The target is a bacterial addiction module toxin of the HicA family.

Target sequence: MKSVSGKEFAKILERHGWTLLRVQGSHHIYGKTGSDVRLSVPIHGNQALKKGLLRHLMKMAGISKSGR

Starting nanobody, numbered sequentially along its chain: ELQLVESGGGLVQAGGSLTVSCAASGFTFSLSAMGWSRQAPGKERELVAGIRANGRTRYADTVKGRFTISRDNAKNTLYLQMNSLKPEDTAMYYCARLFLLDDDLDPYLLYWGQGTQVTVSG

Predicted starting complex, target first:
Amino acid sequence: MKSVSGKEFAKILERHGWTLLRVQGSHHIYGKTGSDVRLSVPIHGNQALKKGLLRHLMKMAGISKSGR
Amino acid sequence: ELQLVESGGGLVQAGGSLTVSCAASGFTFSLSAMGWSRQAPGKERELVAGIRANGRTRYADTVKGRFTISRDNAKNTLYLQMNSLKPEDTAMYYCARLFLLDDDLDPYLLYWGQGTQVTVSG
Repeated sequence: MKSVSGKEFAKILERHGWTLLRVQGSHHIYGKTGSDVRLSVPIHGNQALKKGLLRHLMKMAGISKSGR
Repeated sequence: ELQLVESGGGLVQAGGSLTVSCAASGFTFSLSAMGWSRQAPGKERELVAGIRANGRTRYADTVKGRFTISRDNAKNTLYLQMNSLKPEDTAMYYCARLFLLDDDLDPYLLYWGQGTQVTVSG
């Protein structure tokens, strides 16, 4: 798989229990009940997230590797 | 919108064979890495097979030589052919969308379906 767009990642976050709290410009801000963590997801049509940002967001969201 | 729907599970005798399937929708299946994970009661989830968009496959040592993962991109369907089944293979089998961010051998498990039960008696 080449990449994940912001739109796709937002859907993945929802599957992991994150909900959209607000939209600030192109950024959709996600939160989760019981957490102070906020995830800022840039949404630009179908444009892919940069890999460094995607890695960071997955880590903050608690999306782990299959072997752990 | 994102959906992974497993089917084809059931009861099978040890030594037997079974194919489970997964219908995918809501994402570009042909460009996605996919896999099968399983979980038995009281045990940790195990990724038993993976297949990349380019068709490259990998298997857990526990199922190598017995299980074959395949994909049909025209039908957005993932398959797992399970042969020489053992009682230890009894588990809920989940279709999962995987992501390989680095050259790491351990992909991320992005999400999975509701599962299909495989029970091996004997």

All structures here are computed, so every effect on binding is a prediction, not a measurement.

## Mutant 1: P107W

The template, meaning the best design so far, is initially the starting nanobody. In its CDR3 loop, Pro107 makes backbone hydrogen bonds with target Ser66. Is the nanobody predicted to bind better with P107W?

Prediction: No, worse. The mutant has no reliable bound pose. Proline restricts the backbone, and may hold it in position for Ser66.

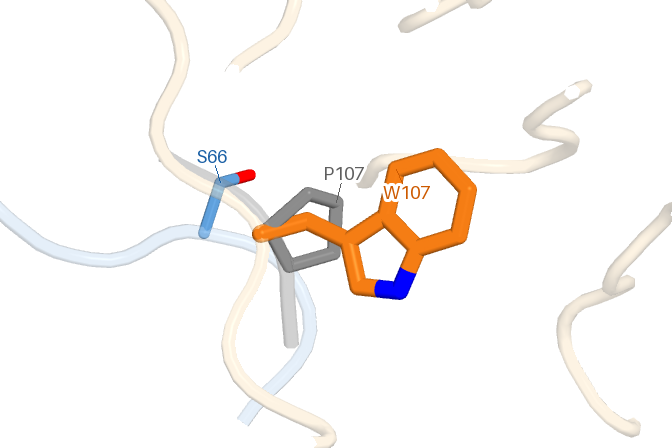
P107W, with the old side chain in gray, the new one in orange and target Ser66 in blue. Here and below, any dashes link polar atoms that lie close in one sampled model; a bond that most other predictions lack is treated as absent in the text.

## Mutant 2: P107T

Threonine, small and polar, replaces the same proline beside target Ser66. True or false: P107T is expected to bind less tightly than the template.

Prediction: True, it binds less tightly. Its placement is also uncertain, suggesting that tryptophan's bulk is not the whole problem.

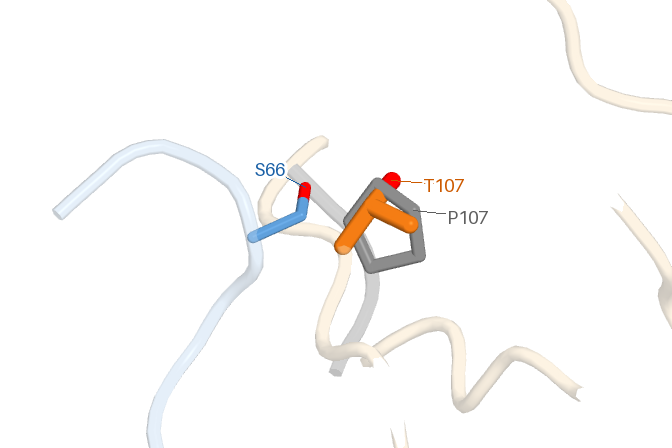
P107T overlaid on the template's pose, with target Ser66.

## Mutant 3: L109R

Leu109 in CDR3 rests against target Ser66. Does L109R show enhanced predicted affinity over the template?

Prediction: No, diminished. No dependable complex emerges. Added positive charge may be unwelcome near a target tail carrying Lys65 and Arg68.

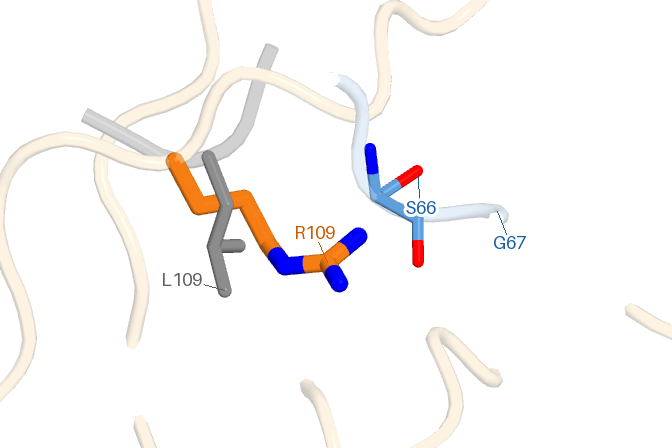
L109R overlaid on the template's pose, with target Ser66 and Gly67.

## Mutant 4: P107D

An acidic residue replaces Pro107, the backbone partner of target Ser66. Is binding expected to be better with P107D?

Prediction: No, worse. The pose is again unresolved. Aromatic, polar and acidic replacements all fall short, which points to a need for proline's constrained shape.

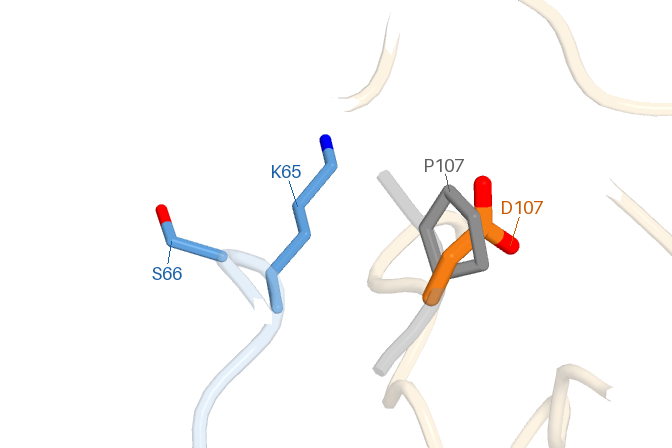
P107D with target Lys65 and Ser66.

## Mutant 5: D102T

Asp102 in CDR3 forms a salt bridge with target Arg55. True or false: D102T loosens predicted binding relative to the template.

Prediction: True, binding is looser. The new contacts cannot be assigned reliably, but neutral threonine cannot form a salt bridge, a likely cause.

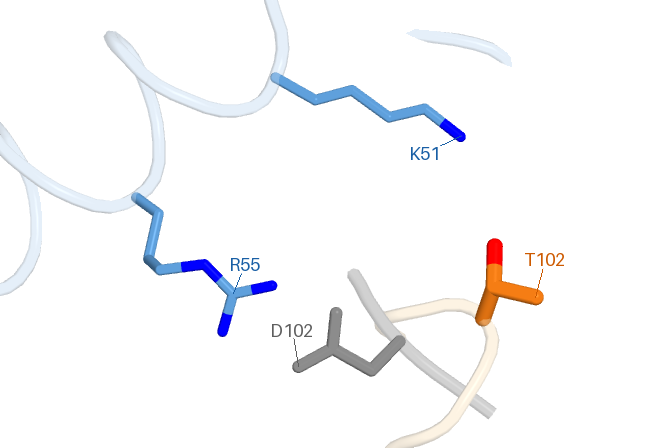
D102T overlaid on the template's pose, with target Lys51 and Arg55.

## Mutant 6: L110S

The backbone of CDR3 Leu110 hydrogen-bonds to target His16. Does L110S enhance computed affinity over the template?

Prediction: No, it diminishes it. No clear binding mode emerges. Serine has the same backbone groups, so leucine's side chain may matter for supporting the loop.

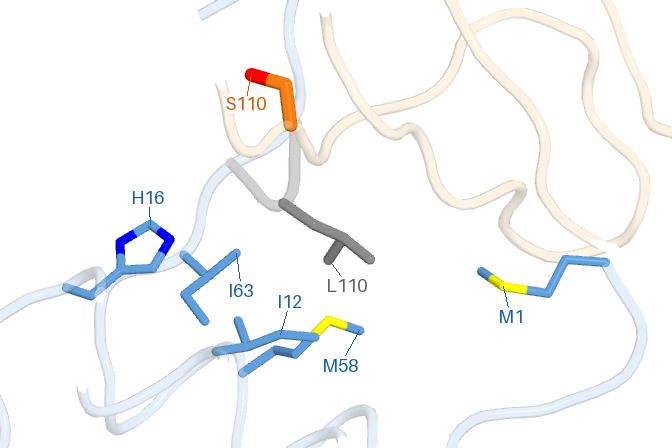
L110S overlaid on the template's pose, with target Met1, Ile12, His16, Met58 and Ile63.

## Mutant 7: R58Y

Arg58 in CDR2 has no lasting contact with the target. Is the nanobody predicted to bind better with R58Y?

Prediction: Yes, far better. Tyr58 lies against target Arg68. The substitution probably both relieves repulsion between positive charges and offers the target's arginine an aromatic face. R58Y joins the template.

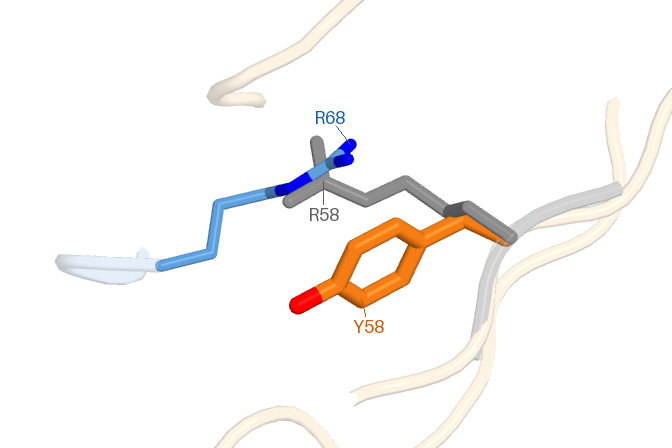
R58Y with target Arg68.

## Mutant 8: Y58W

A larger aromatic residue replaces Tyr58, which contacts target Arg68. True or false: Y58W is modelled to bind less tightly than the template.

Prediction: True, it binds less tightly. Trp58 makes no persistent target contact, and binder Leu109 loses a backbone hydrogen bond with target Ser64. Aromatic character alone seems insufficient.

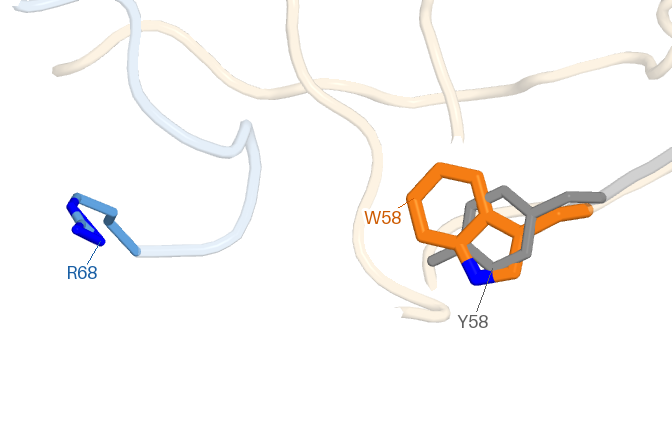
Y58W with target Arg68.

## Mutant 9: Y58L

Leucine, hydrophobic but without a ring, replaces the tyrosine touching target Arg68. Does Y58L show higher predicted affinity than the template?

Prediction: No, much lower. Leu58 does not engage the target. Binder Phe99 leaves target Lys2, and Asp106 loses its hydrogen bond to target Gly67, although Leu110 and Trp112 gain packing with target Ile12 and His16, respectively. Hydrophobicity apparently cannot stand in for tyrosine's flat ring and hydroxyl.

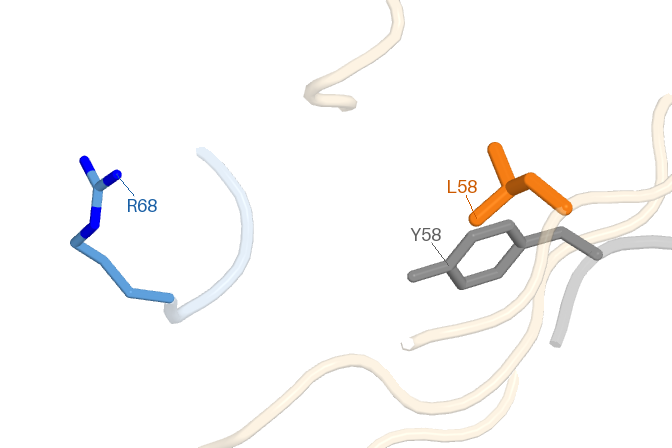
Y58L with target Arg68.

## Mutant 10: L101W

Leu101 in CDR3 sits against Lys51 and Arg55 on a target helix. Is binding expected to be better with L101W?

Prediction: No, far worse. The mutant cannot be placed with confidence. Tryptophan may be too bulky to fit between these long side chains.

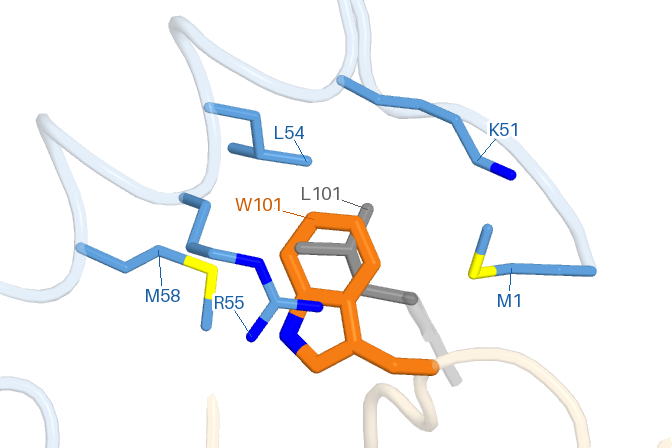
L101W with target Met1, Lys51, Leu54, Arg55 and Met58.

## Mutant 11: L110M

Methionine keeps the hydrophobic character of Leu110, whose backbone bonds to target His16. True or false: L110M is predicted to bind less tightly than the template.

Prediction: True, far less tightly. There is no trustworthy pose to explain why. Since serine also fares poorly, leucine's branched shape may be what counts.

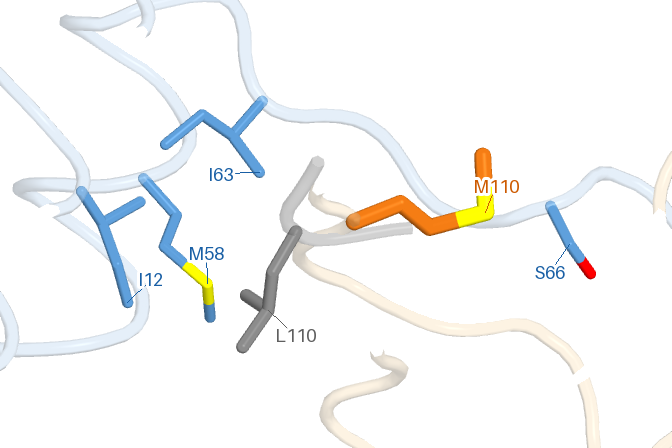
L110M overlaid on the template's pose, with target Ile12, Met58, Ile63 and Ser66.

## Mutant 12: L105D

Leu105 in CDR3 hydrogen-bonds through its backbone to target Arg68. Does L105D show enhanced computed affinity over the template?

Prediction: Yes, greatly enhanced. Asp105 keeps that bond and adds a salt bridge with target Lys65, while binder Tyr108 gains contact with target Ile63. A carboxylate likely suits this basic tail better than a hydrocarbon does. L105D is carried forward alongside R58Y.

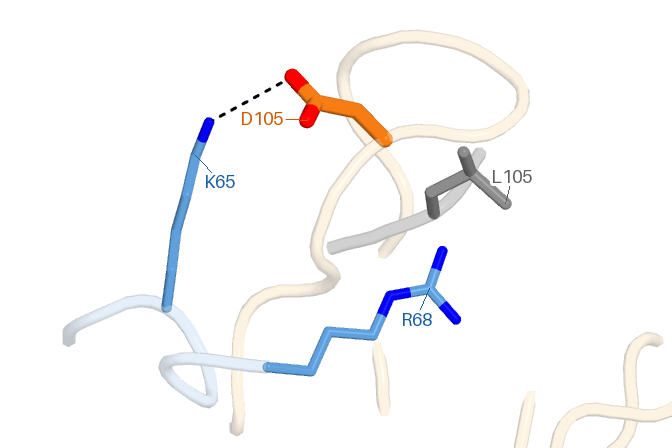
L105D with target Lys65 and Arg68.

## Mutant 13: D105S

Uncharged serine replaces Asp105, the partner of target Lys65 and Arg68. True or false: D105S is expected to bind less tightly than the template.

Prediction: True, by a wide margin. The backbone bond to Arg68 survives, but the salt bridge goes. Binder Asp102 also loses its bridge to target Arg55, and Asp106 its hydrogen bonds to target Ser66 and Gly67, though Pro107 gains one to Ser66. Charge, beyond mere polarity, appears to matter here.

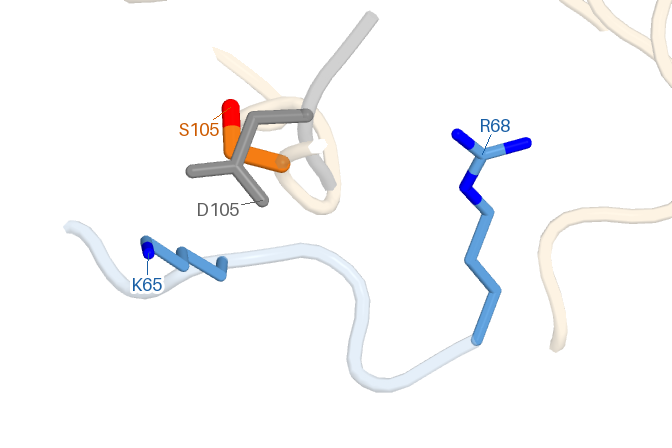
D105S with target Lys65 and Arg68.

## Mutant 14: Y58Q

Flexible, polar glutamine replaces the Tyr58 ring that meets target Arg68. Does Y58Q raise modelled affinity above the template's?

Prediction: No, it lowers it. Gln58 finds no stable partner. Binder Asp105 and Asp106 lose hydrogen bonds to Arg68, and Asp106 loses packing with target Gly67. Tyrosine may help hold the target's tail against CDR3.

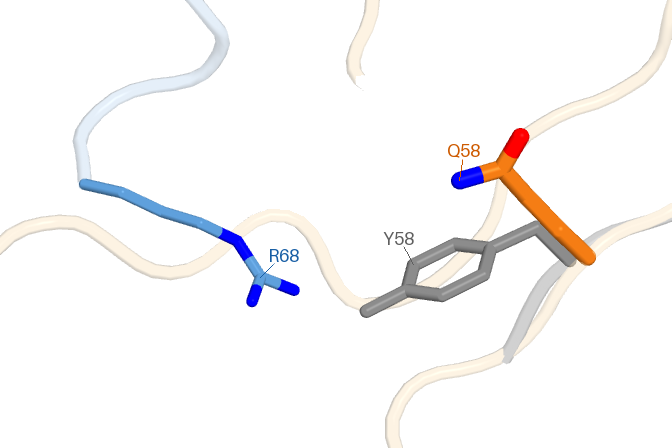
Y58Q with target Arg68.

## Mutant 15: D104G

In the current template, CDR3 Asp104 makes no consistent target contact. Is the nanobody predicted to bind better with D104G?

Prediction: No, far worse. Gly104 makes none either. Binder Asp105 loses its hydrogen bond to target Arg68 and Asp106 its bonds to target Ser66 and Gly67, while Pro107 gains one to Ser66. Glycine may loosen the loop, and the lost negative charge may also contribute.

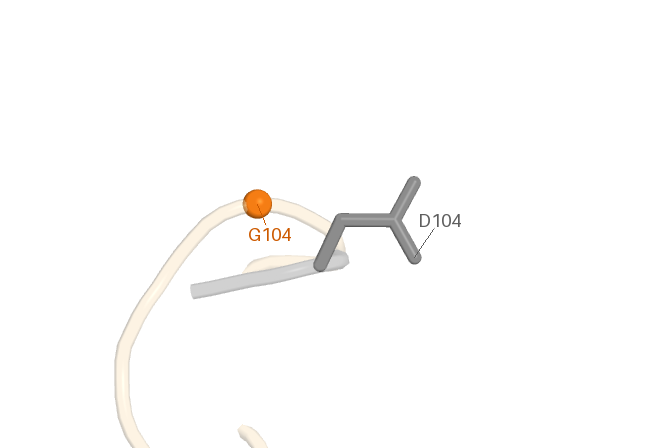
D104G, with no target residue near enough to be drawn.

## Mutant 16: L101G

Leu101 touches target Lys51 and Arg55, and its backbone hydrogen-bonds to Lys51. True or false: L101G weakens computed binding relative to the template.

Prediction: True, binding is much weaker. Gly101 only grazes Arg55. Binder Phe99 shifts from target Ser3 and Val4 to Lys51 and Met58, and binder Tyr58 parts from target Arg68. Together with the tryptophan result, this suggests that position 101 needs a medium-sized side chain.

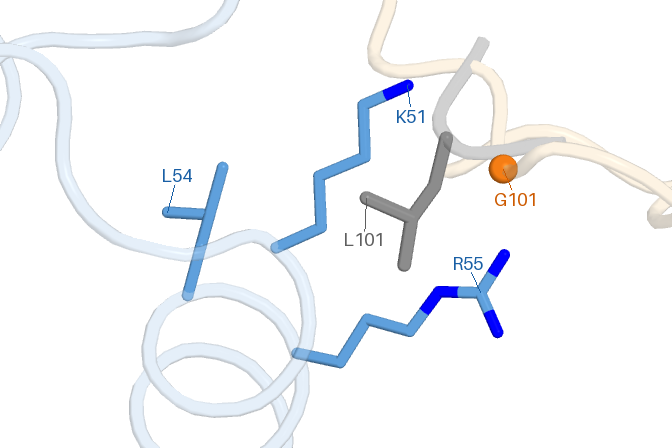
L101G with target Lys51, Leu54 and Arg55.

## Mutant 17: F99L

Phe99 in CDR3 contacts target Lys2, Ser3, Val4 and Leu54. Does F99L show enhanced predicted affinity over the template?

Prediction: Yes, enhanced. Leu99 settles against target Met58 instead. Binder Leu101 gains packing with target Leu54 and Asp102 with target Lys65, while Tyr108 leaves target Ile63. The smaller side chain may let the loop fit the helix more closely. F99L joins the template.

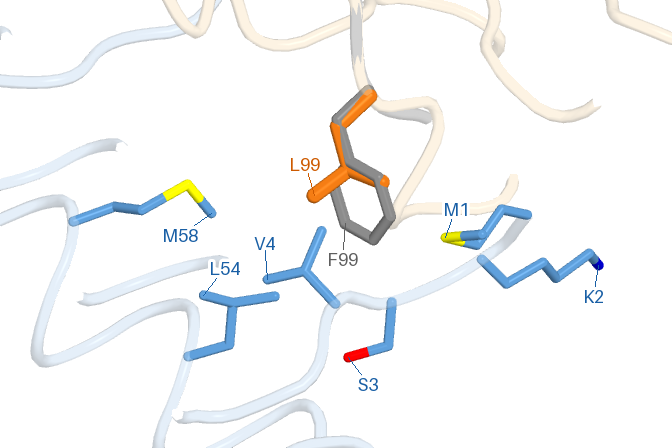
F99L with target Met1, Lys2, Ser3, Val4, Leu54 and Met58.

## Mutant 18: Y58R

The starting arginine returns in place of Tyr58, which still rests on target Arg68. Does Y58R enhance modelled affinity over the template?

Prediction: No, it diminishes it. Arg58 holds no regular target contact, and binder Asp105 and Asp106 lose some of their contacts along target Ser66 to Arg68. Like charges may push the tail away, compounding the loss of the ring.

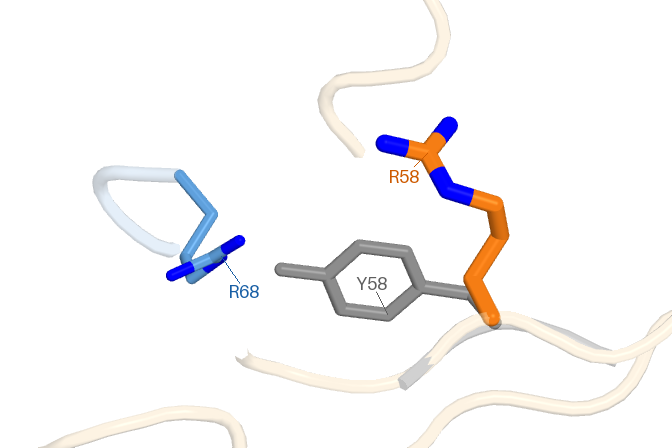
Y58R with target Arg68.

## Mutant 19: D102Y

Asp102 now forms salt bridges with both Arg55 and Lys65 of the target. Is binding expected to be better with D102Y?

Prediction: No, far worse. Tyr102 leans on target Lys51, both bridges vanish, and binder Asp106 loses hydrogen bonds to target Ser66 and Gly67. New contacts from Leu99 to target Leu54 and from Pro107 to target Ser66 do not compensate. As with threonine, the missing charge is the likely cause.

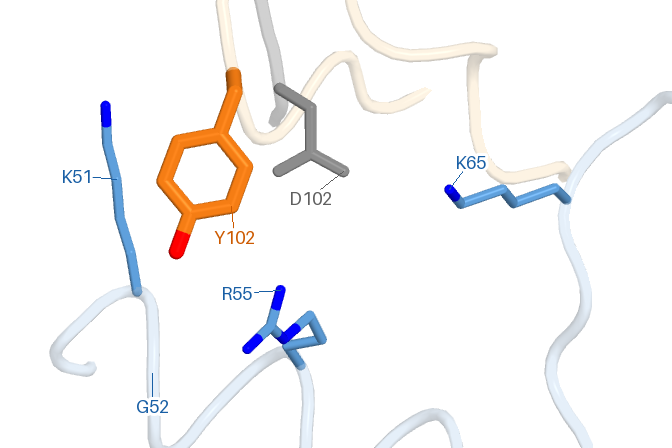
D102Y with target Lys51, Gly52, Arg55 and Lys65.

## What the predictions favor

The best design of the series carries R58Y, F99L and L105D. Its interface is modelled with confidence, and it is predicted to bind far better than the start.

Final sequence: ELQLVESGGGLVQAGGSLTVSCAASGFTFSLSAMGWSRQAPGKERELVAGIRANGRTYYADTVKGRFTISRDNAKNTLYLQMNSLKPEDTAMYYCARLLLLDDDDDPYLLYWGQGTQVTVSG

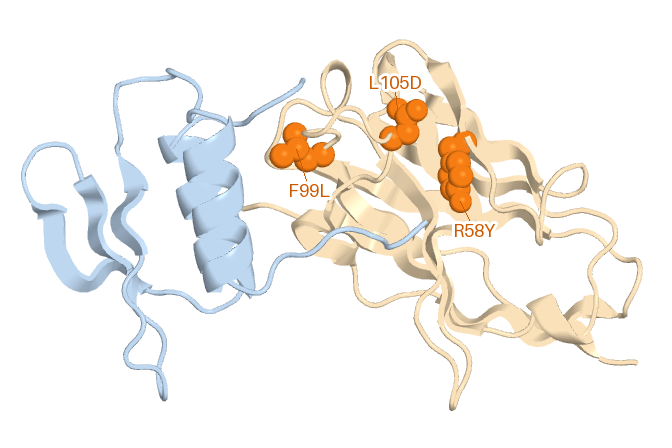
The final complex, with the target in pale blue, the binder in pale orange and the side chains that differ from the start as orange spheres.

The predictions favor an acidic CDR3 facing the target's basic helix and tail. Binder Asp102 bridges target Arg55 and Lys65, and Asp106 hydrogen-bonds along target Ser66 to Arg68. Aspartate is also preferred at 104 and 105, although in the final complex it is Asp104 that pairs with Lys65, so the cluster's overall charge may matter more than one fixed pairing. From CDR2, tyrosine is the only residue tried at 58 that steadily engages target Arg68.

Against the target helix bearing Lys51, Leu54 and Met58, leucine is favored at binder positions 99 and 101. Binder Pro107, Leu109 and Leu110 make backbone hydrogen bonds to target Ser66, Ser64 and His16, respectively, and outrank every replacement tried. The salt bridge from binder Arg97 to target Glu8 and the packing of binder Leu2, Tyr108 and Tyr111 also contribute to the modelled interface, though these positions are untested.

The predictions argue against arginine at 58 or 109, neutral residues at 102, 104 or 105, very large or very small residues at 101, and replacing Pro107 or Leu110 on the assumption that a backbone contact makes the side chain dispensable.